Nanobody design against a Chloroflexota lipoprotein with a Yx(FWY)xxD motif

The surface this nanobody covers is made mostly of loops, together with a short helical stretch and part of a strand, and it mixes aromatic side chains with small and polar ones. It belongs to the lipoprotein with Yx(FWY)xxD motif from a Chloroflexota bacterium. All structures here are modelled, and every effect on binding is a prediction drawn from them, not a measurement.

Target sequence: MTFGKRGARAALVAATSALMLAACGGQSSGAGPTASPSSSPSGTPTATPAPSASPVVLAQVVGSMGTILVAASNGHTVYTFKSDTPGVTNCKGGCISAWPPLSVPSGSTPMGGTGVTGQLGTITRDDGSLQVTYKGLPLYFFHSDSKPGDTNGNYTGWSLVKP

Starting nanobody (VHH, 123 residues): EVQLVESGGGLVQPGGSLRLSCAASGFTSISKQIIGWVRRAPGKGEELVAYIDPKNDFTWYADSVKGRFTISADISKNTAYLQMNSLRVEDTAVYYCARFAGGGGGSGGFDYWGQGTLVTVSS

Co-folded model of the target and the binder:
Amino acid sequence: MTFGKRGARAALVAATSALMLAACGGQSSGAGPTASPSSSPSGTPTATPAPSASPVVLAQVVGSMGTILVAASNGHTVYTFKSDTPGVTNCKGGCISAWPPLSVPSGSTPMGGTGVTGQLGTITRDDGSLQVTYKGLPLYFFHSDSKPGDTNGNYTGWSLVKP
Amino acid sequence: EVQLVESGGGLVQPGGSLRLSCAASGFTSISKQIIGWVRRAPGKGEELVAYIDPKNDFTWYADSVKGRFTISADISKNTAYLQMNSLRVEDTAVYYCARFAGGGGGSGGFDYWGQGTLVTVSS
Repeated sequence: MTFGKRGARAALVAATSALMLAACGGQSSGAGPTASPSSSPSGTPTATPAPSASPVVLAQVVGSMGTILVAASNGHTVYTFKSDTPGVTNCKGGCISAWPPLSVPSGSTPMGGTGVTGQLGTITRDDGSLQVTYKGLPLYFFHSDSKPGDTNGNYTGWSLVKP
Repeated sequence: EVQLVESGGGLVQPGGSLRLSCAASGFTSISKQIIGWVRRAPGKGEELVAYIDPKNDFTWYADSVKGRFTISADISKNTAYLQMNSLRVEDTAVYYCARFAGGGGGSGGFDYWGQGTLVTVSS
């Protein structure tokens, strides 16, 4: 197997494609986890104490980057990953050591602060934690952003987020 | 365009050591990259082994190699290294130097570049 000198891309696929869909013969009580029934998109007409809910992201001017999203909890820049798609994270394993997910507690409904007009949501990661999404795309920190205003996560494949 | 060239593989007995080199060529400094090592063992998928972010002085290791392998970078030589100590038979693989490029893949967007270097650990 020869990878060329330029632009050789091997998908770093942590896939054993063989998978054990060999179902354990049990009764499949229905297709897949109708996580949809517990899909908790805003199901309840939550008597949300709306104004007390703290935002999870804010729109903030950051130097020459203009207005970008930052996390409300610490003011740090958040990023999206080019290989992600709406509702799907591909930053797993060692990736999250460099690009930690922006997480919220179980049961949270993430909201944006003033100037944040895109839709917020969550996805559930493999470890069960909830990661915030913006316009469906998972949001991350960068490991060496140490204070508000840092944008050190400007590597290929990662983008600042415009509101 | 950045090119990364691996070297330093070979045959070694269990408990031995090898040092792999990843020399970057072209005009890109590794001080502005996240450089890592991926290995592919026969019959197995790819495993991200270690990476270094020299700009931010950060390293990461897979649990399978932690304490045995050390990644480092020499910016003046534009080269990253993987020192592999206490080698085991299960470390046998082709080792690829990789750069984080945001491409698709289950290993966080690391793309490997070159032909790899074979490490064989056997008595």

Residues are numbered sequentially along each chain, not by an antibody scheme. In the starting model, CDR2 supplies much of the interface. Binder Y51 lies against target G94 and A98 and hydrogen-bonds to their backbone, while binder D53 hydrogen-bonds to target H143 and Y155. Binder W60 rests on target G94 and S97, with a hydrogen bond to the serine. From CDR3, F100 reaches target F81.

Each mutant is made from, and compared with, the best design so far, called the baseline. The first baseline is the starting nanobody.

1. F58S, in CDR2, ranks worse than the baseline. The phenylalanine lies against target S97 and H143, whereas the serine mutant cannot be placed on the target with confidence. Serine is probably too small to span these residues as the ring does, though there is no reliable pose to confirm this. F58 stays.

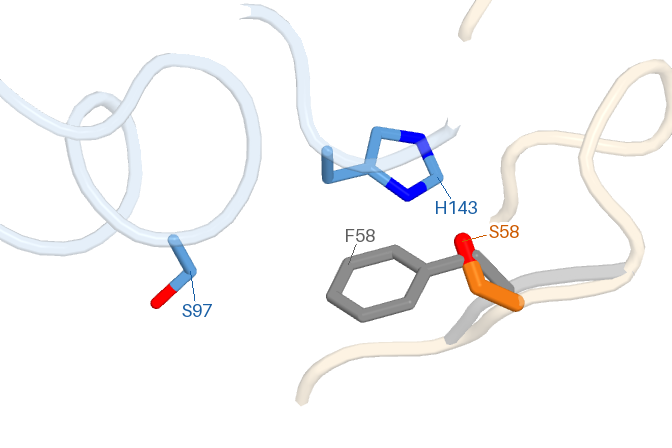
F58S laid onto the baseline pose near target S97 and H143, with the old side chain in gray, the new one in orange and target residues in blue. Here and below, any dashes link polar atoms that lie close in one sampled model; the discussion ignores those that don't recur across predictions.

2. With G106L and G109W together in CDR3, the nanobody is predicted to bind far more tightly. Before the change, binder G106 only grazes target L12, and binder G109 only grazes target F81. Afterwards L106 has no consistent partner, but W109 packs against target F81, G94 and C95. The pose shifts, and binder F58 gains contact with target A98. A broad indole covering a largely nonpolar patch is a plausible explanation, but the effects of the two substitutions cannot be separated. Both enter the baseline.

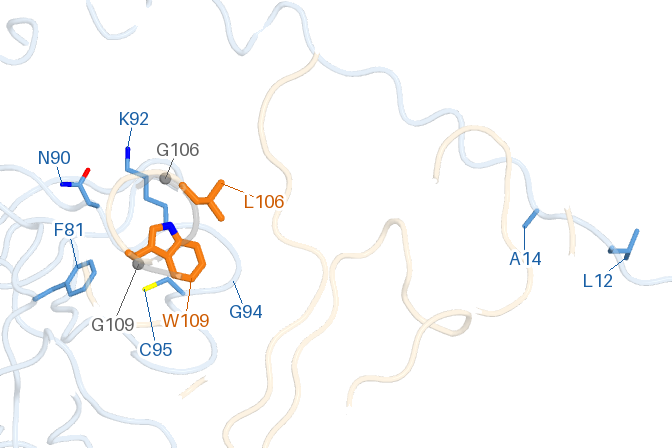
G106L and G109W, with target L12, A14, F81, N90, K92, G94 and C95.

3. I34V, in CDR1, is expected to give a far weaker binder. The isoleucine sits against the ring of target Y155, and with valine the model finds no dependable pose. Valine keeps the branched, hydrophobic character and is just one carbon smaller, which suggests that the fit here depends on isoleucine's full reach. The baseline keeps I34.

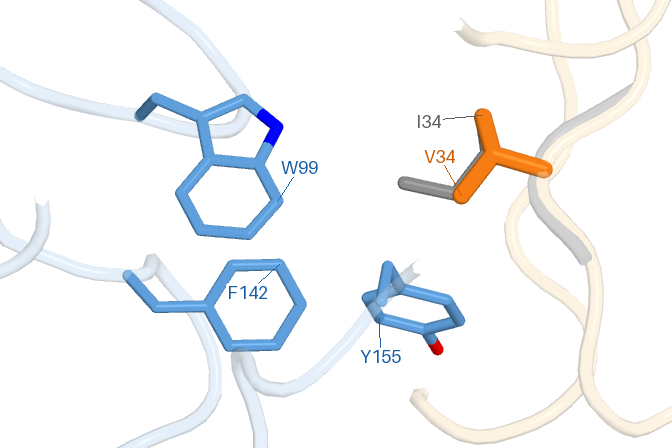
I34V laid onto the baseline pose, beside target W99, F142 and Y155.

4. The CDR3 mutant G102N ranks far worse. The glycine skims target F81, K82 and S83, while the asparagine settles against target T156. Elsewhere, binder L48 gains contact with target G94, but binder F58 leaves target S97 and A98, and binder F100 leaves target W158. A side chain at this point in the loop may be accommodated only by disturbing packing farther away. The substitution is dropped.

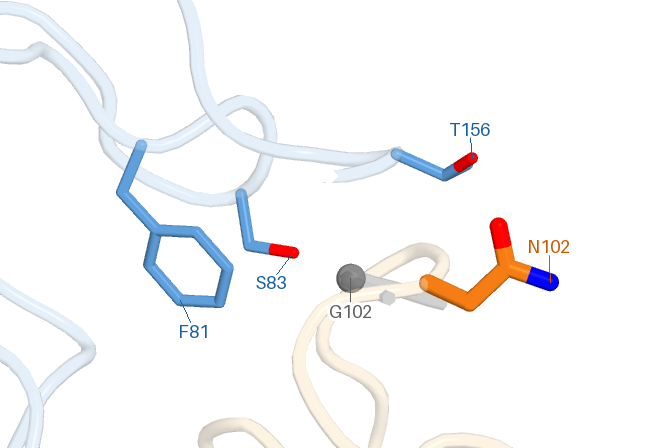
G102N, with target F81, S83 and T156.

5. S107G, also in CDR3, leaves predicted binding about the same. Serine and glycine alike make only marginal contact with target N90, so the hydroxyl appears to add little in this pose. Binder F100 again loses target W158, which suggests that this loss alone does not explain the result for G102N. The baseline retains S107.

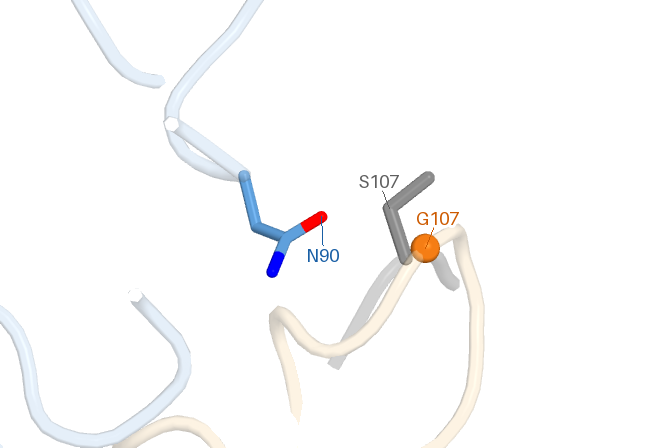
S107G beside target N90.

6. At the next CDR3 position, G108D is predicted to bind far more weakly. The glycine's backbone forms a hydrogen bond with target S83, and the aspartate mutant has no trustworthy placement. Glycine allows close approach and backbone angles that other residues find difficult, so a charged side chain may crowd the site or distort the loop. G108 is kept.

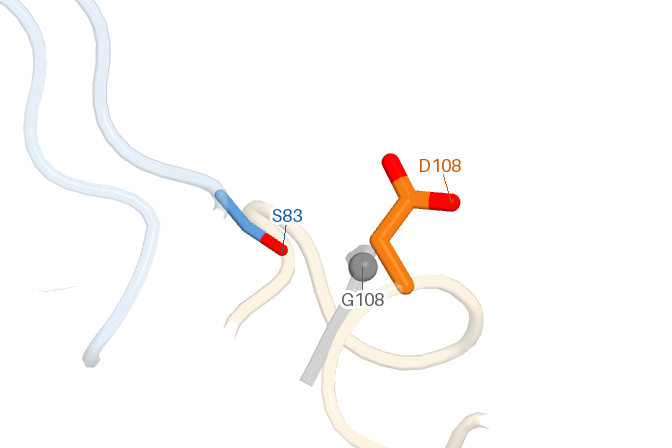
G108D laid onto the baseline pose, next to target S83.

7. N56F, in CDR2, is expected to make a stronger binder. The asparagine hydrogen-bonds to target S144 and Y155 and rests against the serine. Phenylalanine gives up those bonds and lies across target F142, H143, S144 and N152. Binder D53 also gains packing against target H143, while binder W60 loses its hydrogen bond to target S97. The wider contact seems to outweigh the lost bonds, perhaps because polar groups near solvent can bond to water instead. F56 joins the baseline.

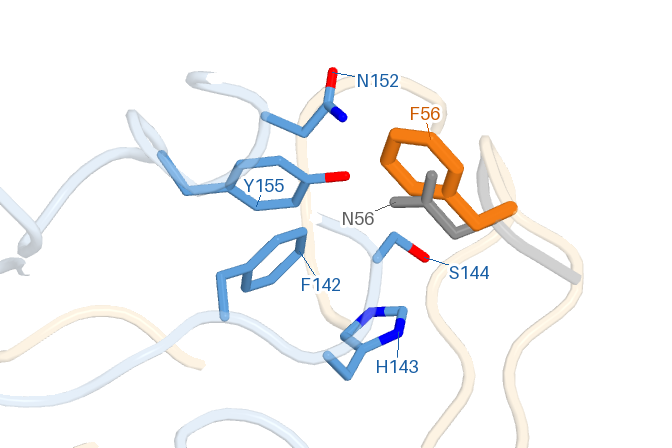
N56F among target F142, H143, S144, N152 and Y155.

8. S107Y, in CDR3, ranks about level with the new baseline. The serine brushes target N90, and the tyrosine finds no lasting contact with the target. Since neither removing nor enlarging the side chain has much effect, this position seems tolerant, and an aromatic ring appears to offer little without a surface to cover. S107 remains.

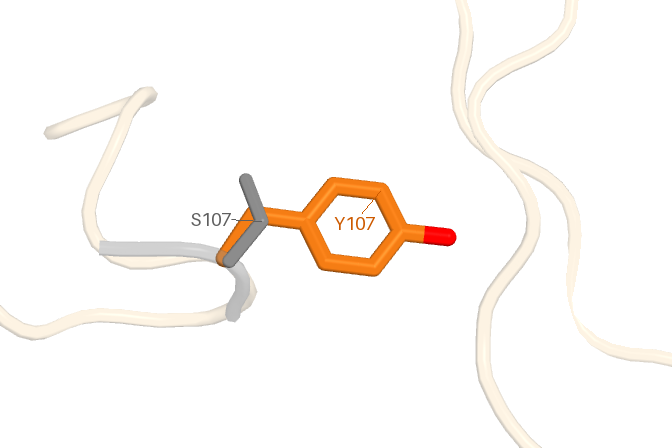
S107Y, with no target residue close enough to be drawn.

9. For K32Y, in CDR1, expected binding is essentially unchanged. Both lysine and tyrosine sit at the very edge of contact with target Y155. Trading a positive charge for a ring probably matters little because neither side chain is really engaged. The substitution is not carried forward.

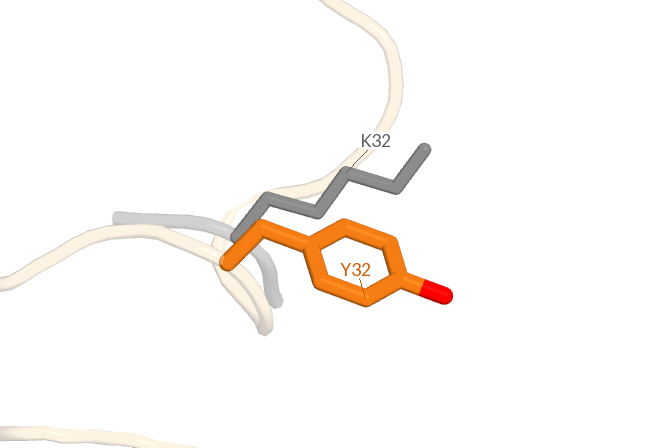
K32Y, with no target residue near enough to appear.

10. Combining I34V in CDR1 with W109R in CDR3 gives a mutant that ranks far worse. In the baseline, I34 packs against target W99 and Y155, and W109 against target F81 and C95. The mutant cannot be positioned reliably. Arginine may be a poor match for the nonpolar patch under the tryptophan, but I34V alone causes a large drop in mutant 3, so this result says little about W109R itself. Neither is adopted.

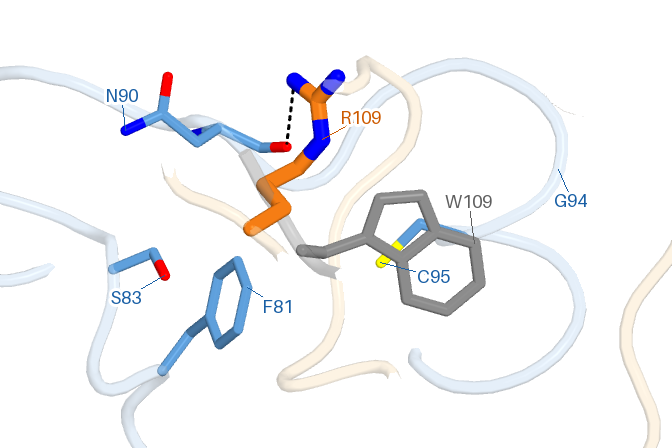
W109R, with target F81, S83, N90, G94 and C95.

11. The CDR2 mutant F58L is predicted to bind more weakly. Phenylalanine spans target S97, A98 and H143, whereas leucine holds on to A98 and H143 but no longer reaches S97. Binder D53 also stops packing against target H143. Leucine preserves the hydrophobic character, so the loss points to a need for the ring's length and flat face. F58 stays in place.

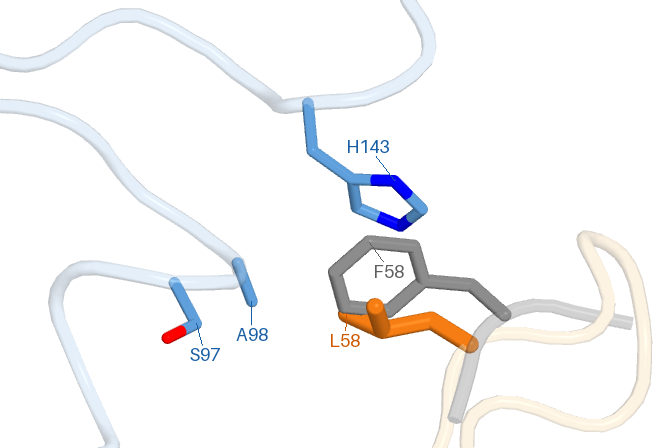
F58L beside target S97, A98 and H143.

12. F56K in CDR2, paired with D111T in CDR3, is expected to yield a far weaker binder. The lysine still lies along target H143, S144 and N152 but lacks the phenylalanine's contact with target F142. Binder position 111 has no stable target contact as either aspartate or threonine, and binder W109 picks up target N90. Losing the contact between aromatic rings is a plausible cost, although D111T could also alter how CDR3 folds, and the two effects are not separated. The baseline is unchanged.

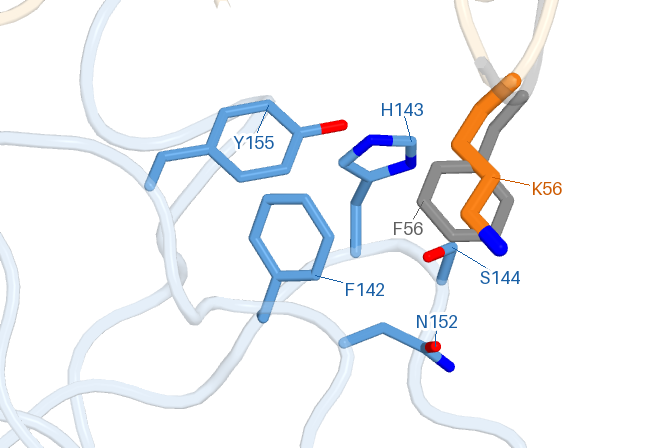
F56K among target F142, H143, S144, N152 and Y155.

13. A101G and W109G, both in CDR3, together rank about the same as the baseline. The alanine's packing against target T156 fades to a light touch, and the tryptophan's contacts with target F81 and C95 disappear. The pose shifts, and the backbone hydrogen bond to target S83 passes from binder G108 to binder G102. The contacts do not explain why losing so much packing costs so little. A more flexible loop may compensate, or W109 may matter less than its contacts suggest. The baseline keeps A101 and W109.

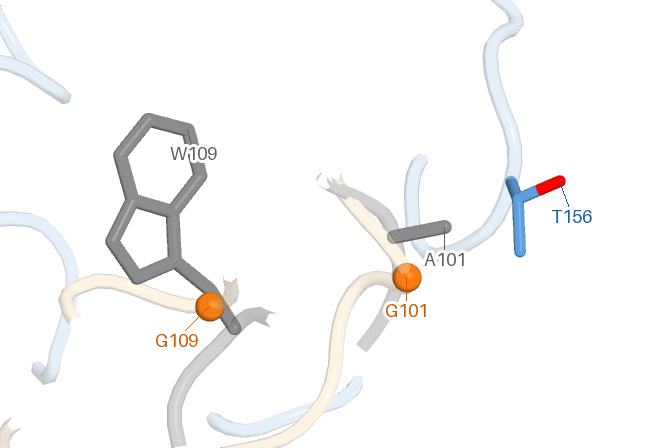
A101G and W109G near target T156, with the old binder laid onto the new pose.

14. With F58Q in CDR2, the nanobody is predicted to bind far more weakly. Where phenylalanine covers target S97, A98 and H143, glutamine touches only H143, and the neighbouring binder F56 loses its own contact with that histidine. A flexible polar amide seems a poor substitute for a ring bridging the target's helix and loop, in line with the serine and leucine results. F58 is retained.

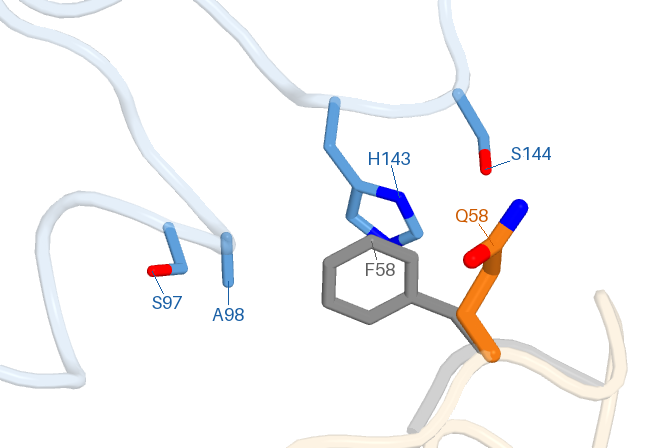
F58Q, with target S97, A98, H143 and S144.

15. Q33Y in CDR1, together with A101G in CDR3, ranks better. The glutamine grazes target Y155, and the tyrosine is similarly light on target Y155 and T156. At binder position 101, alanine's packing against target T156 gives way to glancing contact with target K82, T156 and G157. These faint contacts do not account for the gain. The pose shifts, so the pair may help the loops settle differently, but neither substitution is tested alone. Both are carried forward.

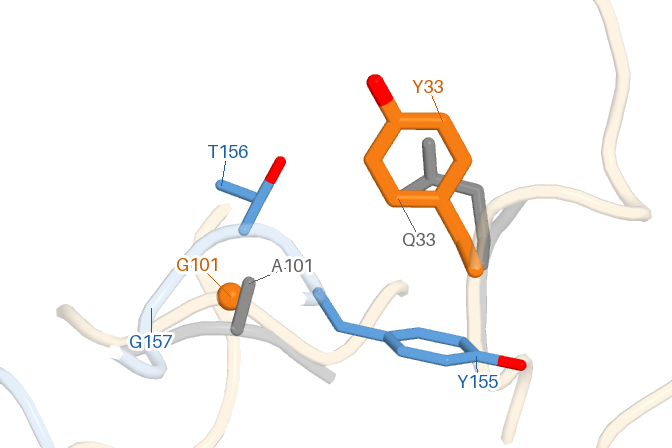
Q33Y and A101G near target Y155, T156 and G157, with the old binder laid onto the new pose.

Mutant 15 is the best design overall, carrying Q33Y, N56F, A101G, G106L and G109W. It ranks far better than the starting nanobody, and its interface is modelled with confidence.

Final sequence: EVQLVESGGGLVQPGGSLRLSCAASGFTSISKYIIGWVRRAPGKGEELVAYIDPKFDFTWYADSVKGRFTISADISKNTAYLQMNSLRVEDTAVYYCARFGGGGGLSGWFDYWGQGTLVTVSS

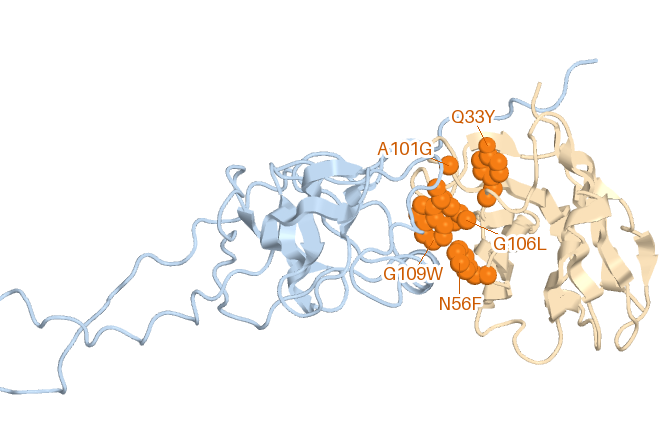
The whole final complex, with the target in pale blue, the binder in pale orange and the side chains that differ from the start as orange spheres.

Against this target, the predictions favor an aromatic face on CDR2. Binder F56 covers the target loop surface of F142, H143, S144 and N152, and binder F58 bridges target S97, A98 and H143. Binder Y51 and W60 lie along the target's helical stretch, and binder D53 hydrogen-bonds to target H143 and Y155, though no alternatives to these three are tested. In CDR1, the predictions favor isoleucine at position 34, against target W99 and Y155.

In CDR3, the favored design combines glycines with a large aromatic side chain. Glycine is preferred to the replacements tried at binder positions 102 and 108, and the backbones of binder G103 and G108 hydrogen-bond to target S83 in the final model. Binder F100 meets target W99, while binder W109 covers target F81, K92, G94 and C95 and hydrogen-bonds to the backbone of target N90. The evidence supports binder L106 with W109, and Y33 with G101, only as pairs, and the tryptophan can be lost at little predicted cost when A101G accompanies its removal.

The predictions argue against shortening binder I34, replacing F58 with a smaller or polar side chain, introducing G102N or G108D, and combining F56K with D111T. Adding a ring at the fringe of the interface, at binder position 32 or 107, brings no expected gain.